Side-chain replacements in a minibinder against a DinB-like protein

A binder at this site has to cover a largely helical surface where exposed aromatic and aliphatic side chains lie beside several carboxylates. The chemical problem is to bury the greasy parts without stranding charged groups away from water or a partner. The target was a DinB-like domain-containing protein from Acidobacteriota, possibly just one domain of it.

Target sequence: MKKILTQFGACALAVALVAPWAQAQTAKFQSAFGEDAGTLSKKFTGLARVMAGKYDWKPGQGVRSVSDVFNFIVTENGMLAGVLSGTPNTGGQRAPITDPGKLQEALKTSYASLQKAITTLSDSDLQTHVKLFGEDMTKQDAVMLILEDQHEHLGQSIAYARTNGVVPPWSK

Starting binder, a three-helix design of 63 residues: MDIRFELRLLYIPIYEKQYENATIEEFQESEKHFRKFRKLFKKLDKGDEEVIEEIYKLFKKIF

Co-folded model of the target and the binder:
Amino acid sequence: MKKILTQFGACALAVALVAPWAQAQTAKFQSAFGEDAGTLSKKFTGLARVMAGKYDWKPGQGVRSVSDVFNFIVTENGMLAGVLSGTPNTGGQRAPITDPGKLQEALKTSYASLQKAITTLSDSDLQTHVKLFGEDMTKQDAVMLILEDQHEHLGQSIAYARTNGVVPPWSK
Amino acid sequence: MDIRFELRLLYIPIYEKQYENATIEEFQESEKHFRKFRKLFKKLDKGDEEVIEEIYKLFKKIF
């Protein structure tokens, strides 16, 4: 019984690893991560809409509230887009957006700018070095670092929503 | 193609599936695994290719 379940799980995992690996080998970085930024835009914007009225809520002391997470995402998008395009962007100097309509628009606009910045990179641009958080890295690494951080915050925002009895708008 | 980006494309949809229905406690458990992946990917980004096997082992352990 245990042997069969372990072998079935290993086979399913191996198939999952091989199939996406083959697809990833044909994918262009700019297209794949531009598409990921687009997906993040839709999901964060949708959460900002359905979580209106709960923006001040947080699960405890010393952590970001609902809207603090969304505002941080807008800041990160502006910072990364500026780093990729070579246009300085301080990102973190704006007052927090508290109006749900304005926050949804800021999420959409900042993700549109980031998506454009990613998709217009040439292959040689990916290896160009930049400074992010005081550290030297390639533009490719900067995109991966920031979007990985945003997937963690997306999980955080979904957990905030479900803890408050709110179903994400793309979910059932 | 760069192995570092391709491995990330592999795990993103798997990780998203884990947190789609998570409460805070369930997300916090998934976050521990995600942070382990991020640490391994940081080493891989610095040229430590030995962590590729560790990344696959962590995938097998979680899924």

All structures and binding outcomes here were computed from modeled complexes, and none was measured. Each mutant was built on the working design, meaning the best so far, and compared with it.

1. The binder carrying D45R was predicted to match the working design. D45, on helix 2, had sat near the like charge of target D141. Arginine packed against that residue and formed a salt bridge with target E135, but binder Y19 lost its contacts with target H151, L154 and I158. The gain and loss may have canceled, and D45 stayed.

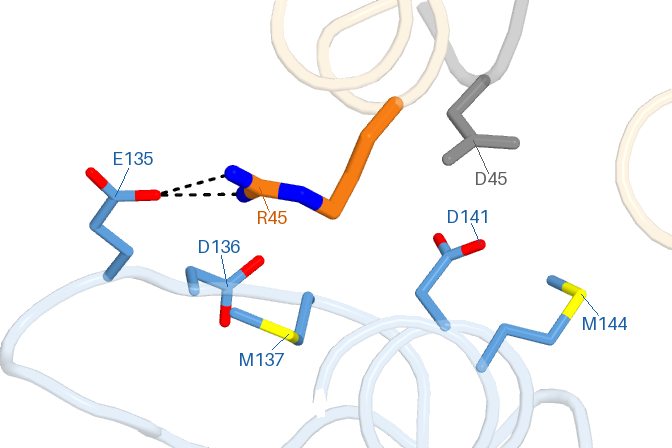
D45R near target E135 and D141, with the old side chain gray, the new one orange and target residues blue, as in every close-up. Each close-up shows one of several predicted models, with close polar atoms joined by dashes; some don't hold up in repeat predictions, and the text doesn't count them.

2. The F5Y variant probably bound about equally, according to the model. F5, on helix 1, had rested against target F29 and F33. Tyrosine keeps the ring and adds a hydroxyl, but its placement was uncertain, and it was not adopted.

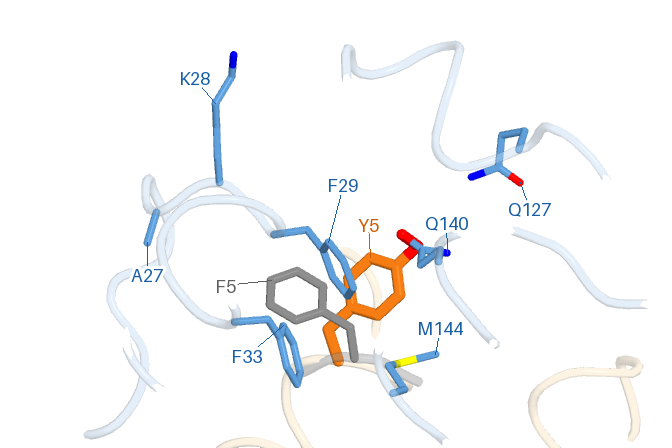
F5Y with target F29, F33, Q140 and M144.

3. For R4Q, the model returned essentially unaltered binding. R4, on helix 1, had formed a salt bridge with target D141, which neutral glutamine cannot do. No reliable pose emerged, but the tie suggested that this charge pair was dispensable. R4 remained.

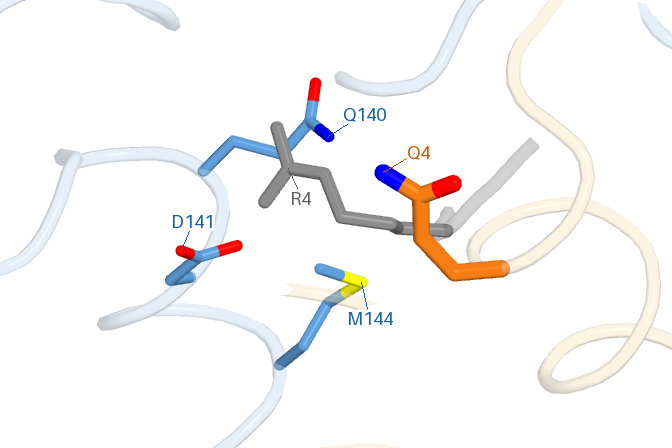
R4Q beside target Q140, D141 and M144.

4. With I12Q, predicted binding went down. I12, on helix 1, had packed against target H151. The glutamine could not be placed with confidence, though an amide may be a poor substitute for a hydrocarbon surface against that ring. I12 stayed.

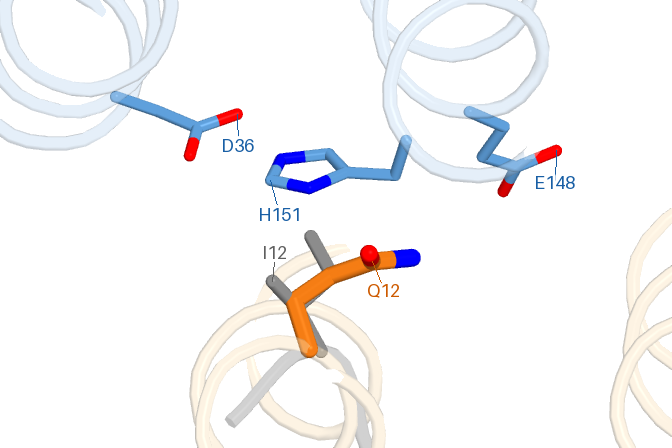
I12Q among target D36, E148 and H151.

5. The mutant combining A22S, R35K and D45S was predicted to underperform the working design. A22, in the loop after helix 1, had only grazed target I158, A159 and R162. On helix 2, R35 had paired with target E152, and D45 had lain near target D141. Without a dependable pose, no single replacement could be blamed, and all were dropped.

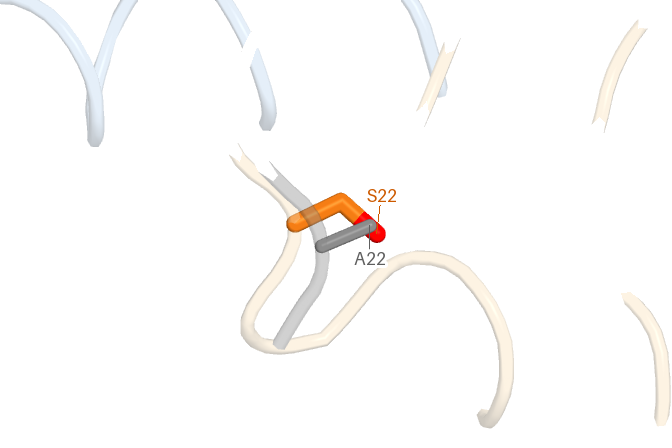
A22S, with no target residue close enough to draw.

6. The E6R, L10F, E20P variant probably bound worse in the model and was discarded. E6 and L10 had touched target A24 and P20, respectively. E20, ending helix 1, had hydrogen bonded to target R162, W170 and S171. Proline removes the carboxylate and constrains the backbone, making it a reasonable suspect, but the pose was unresolved and no replacement was isolated.

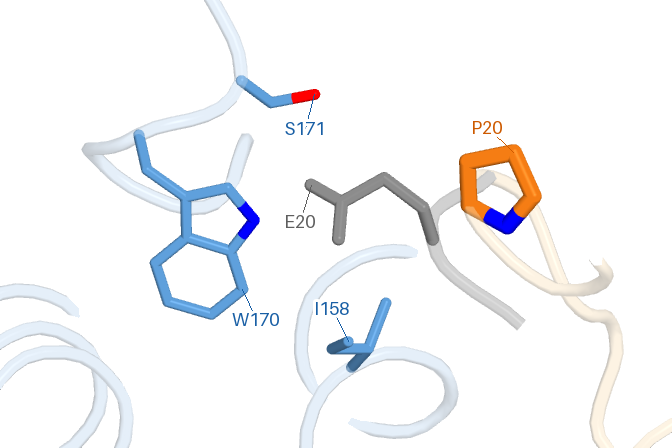
E20P near target I158, W170 and S171.

7. For N21W, the calculation gave impaired binding. Loop residue N21 had hydrogen bonded to target R162. Tryptophan's placement was uncertain, but exchanging a small amide for a bulky ring plausibly cost that bond or crowded the turn. N21 was retained.

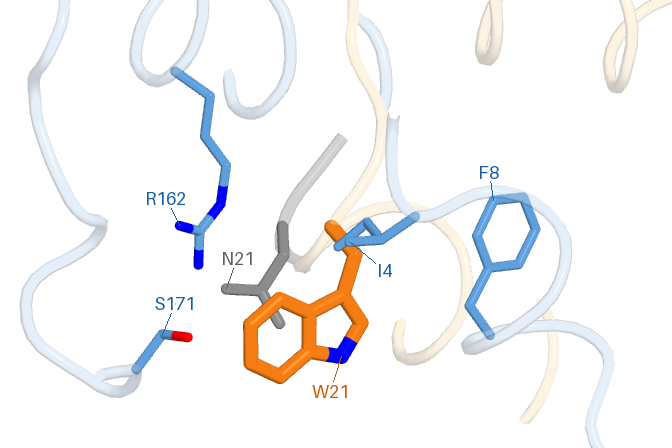
N21W with target R162 and S171.

8. With F27Y, Y56L and F59I together, predicted binding stayed put. F27, on helix 2, had lain across target E152, G155, Q156 and A159. Tyrosine kept the last three contacts and hydrogen bonded to the backbone of target E152, while binder E31 stopped packing on that residue. On helix 3, position 56 traded a glancing contact with target W21 for one with target L13, and position 59 made no steady contact either way. None was carried forward.

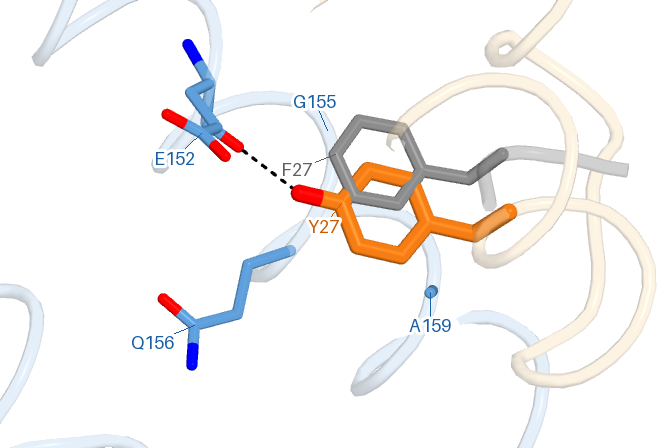
F27Y against target E152, G155, Q156 and A159.

9. The binder carrying I3L, L7F and E16Q fell short of the working design in the prediction and was set aside. All three sit on helix 1, where I3 and L7 had packed on target W21, and E16 had formed a salt bridge with target K43. Altered packing or the lost charge could have been responsible, but there was no trustworthy pose to consult.

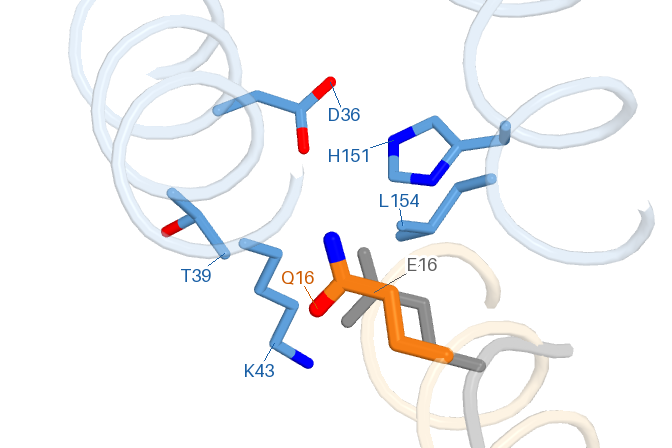
E16Q near target D36, K43 and H151.

10. The R4Y variant probably bound worse, going by the model, and was rejected. Like glutamine, tyrosine gives up the salt bridge to target D141. Since glutamine had been tolerated, the rigid ring seemed a likelier problem than the missing charge, although the pose was uncertain.

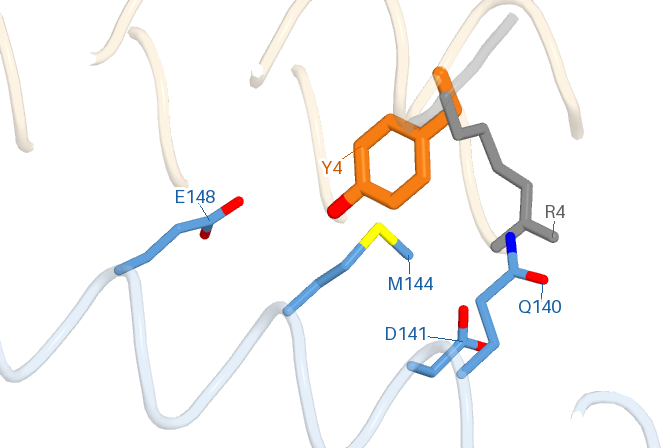
R4Y laid onto the earlier design's pose, beside target Q140, D141, M144 and E148.

11. For F27Y alone, the model reported unaltered binding. This time the pose was uncertain, but the result agreed with mutant 8. The patch around target G155 and A159 apparently accepted either ring, with no evident reward for a hydroxyl, so F27 stayed.

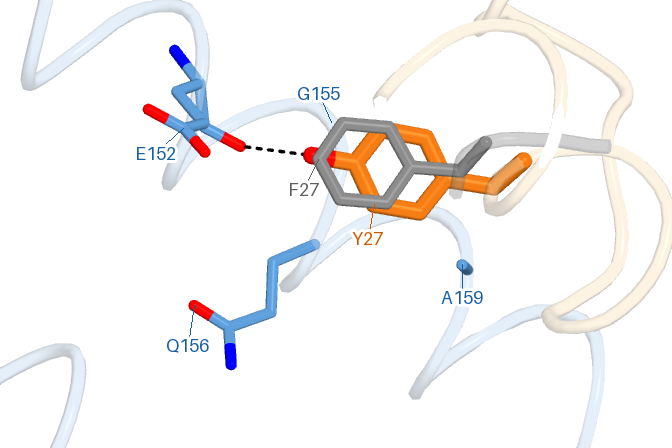
F27Y alone, with target E152, G155, Q156 and A159.

12. With R8K, F27S and F34H, predicted binding dropped. R8, on helix 1, had packed on target M144 and paired with target E148. F27 and F34, on helix 2, had together covered target residues from E148 to A159. Losing two phenyl rings could have weakened that packing, but the individual effects were inseparable and the pose unclear. The mutant was abandoned.

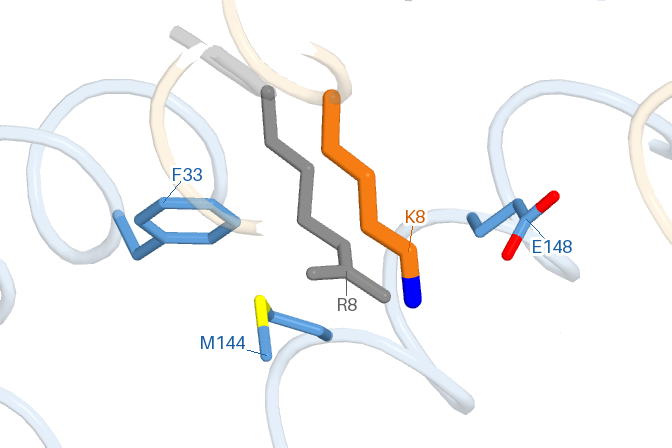
R8K among target F33, M144 and E148.

13. The binder carrying F5Q was predicted to outperform the working design, and took its place. Where phenylalanine had touched target F29 and F33, glutamine packed on target F29 and M144 and hydrogen bonded to target Q140. Binder D2 lost its own bond to that glutamine, and binder M1 gained contact with target F29. Since tyrosine had brought no gain, this boundary between greasy and polar surface seemed to prefer a slender, flexible polar side chain.

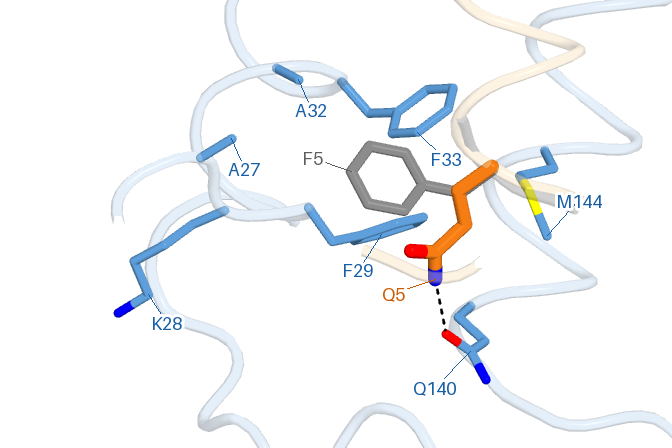
F5Q with target F29, F33, Q140 and M144.

14. The F41Y variant probably bound far worse, by the model's estimate, and F41 was kept. This helix 2 residue had only brushed target E148, so its contacts did not explain the size of the loss. The hydroxyl might have disturbed the binder's own packing, but no reliable pose was available to check.

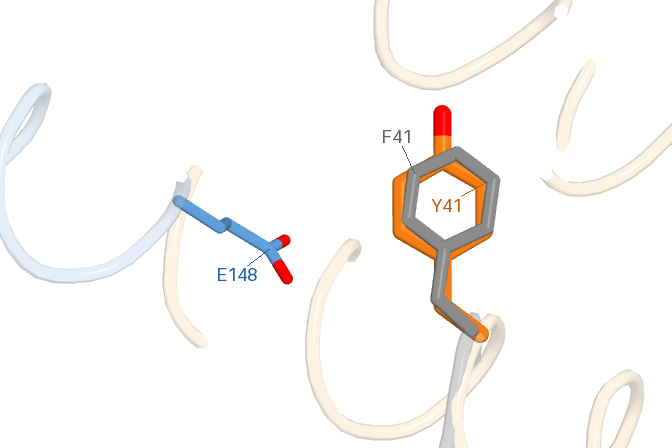
F41Y near target E148.

15. For I12F, the model gave improved binding, and this became the working design. Isoleucine had packed on target H151 alone, whereas phenylalanine also reached target D36 and E148. Binder M1 gained packing on target A32 and F33, and binder R4 on target M144. Binder L9 left target A32, while binder E16 lost both a hydrogen bond to target H151 and an unfavorable approach to target D36. Given the glutamine result, a larger nonpolar surface seemed to fill this spot better.

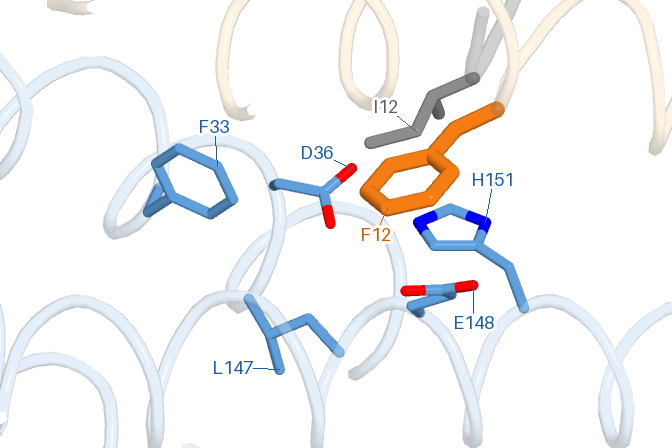
I12F among target F33, D36, L147, E148 and H151.

16. With E16D, Y19V and K60N, predicted binding rose sharply, and all three were carried forward. E16 had contacted target K43, I158 and W170. The shorter aspartate gave these up, salt bridge included, to pack against and hydrogen bond with target H151. On the same helix, valine kept Y19's contact with target G155, and binder F12 gained target L147. Position 60, on helix 3, had no steady target contact before or after. Smaller side chains may have let helix 1 seat better, but no replacement could be credited alone.

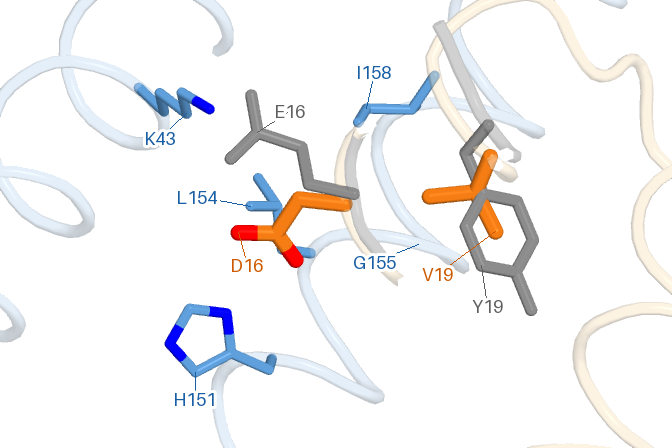
E16D and Y19V, with the old binder laid onto the new pose, near target K43, H151, L154, G155 and I158.

17. The binder carrying V19T was predicted to underperform the working design, so V19 stayed. Threonine still packed on target G155, but it swaps a methyl for a hydroxyl, which may be costly to bury there. Farther away, binder M1 lost target F29, A32 and F33, while binder D2 regained its bond to target Q140 and binder L9 its contact with target A32.

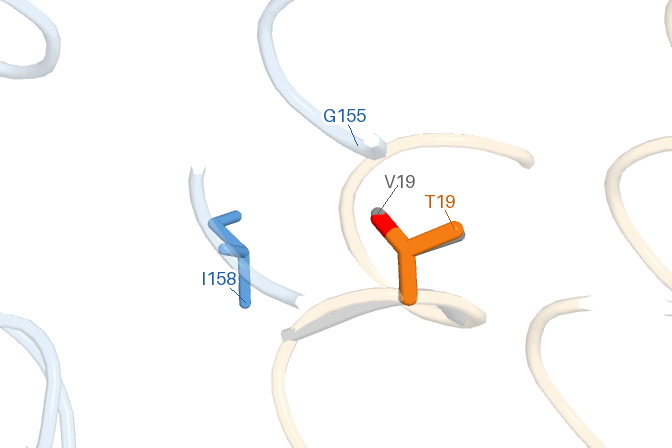
V19T beside target G155 and I158.

The best design overall was mutant 16, carrying F5Q, I12F, E16D, Y19V and K60N. It was predicted to bind far better than the start, with a confidently modeled interface.

Final sequence: MDIRQELRLLYFPIYDKQVENATIEEFQESEKHFRKFRKLFKKLDKGDEEVIEEIYKLFNKIF

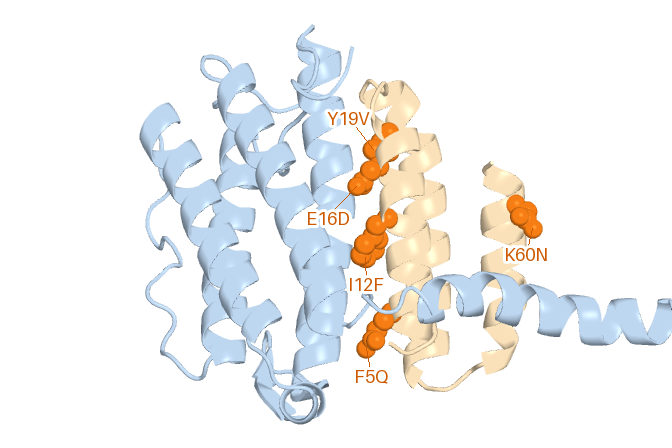
The final complex, with the target pale blue, the binder pale orange and side chains differing from the start as orange spheres.

For this target, the predictions favored a flexible amide at binder position 5, near target F29, Q140 and M144, and an aromatic ring at 12, against target L147, E148 and H151. They also favored the combination of aspartate at 16, bonded to target H151, and valine at 19, over target G155.

The rest of the modeled interface relied on inherited residues, mostly untested individually. Binder R4, R8 and R38 paired with the target's acidic stretch from D141 to E152, and binder E20 and N21 hydrogen bonded to target R162. Binder M1, L9, I24, F27 and F34 supplied nonpolar packing, with tyrosine also acceptable at 27.

The predictions argued against tyrosine at 4, glutamine at 12, threonine at 19, tryptophan at 21 and especially tyrosine at 41. Adding a salt bridge at 45 brought no predicted gain, so a new charge pair is best judged alongside whatever changes elsewhere.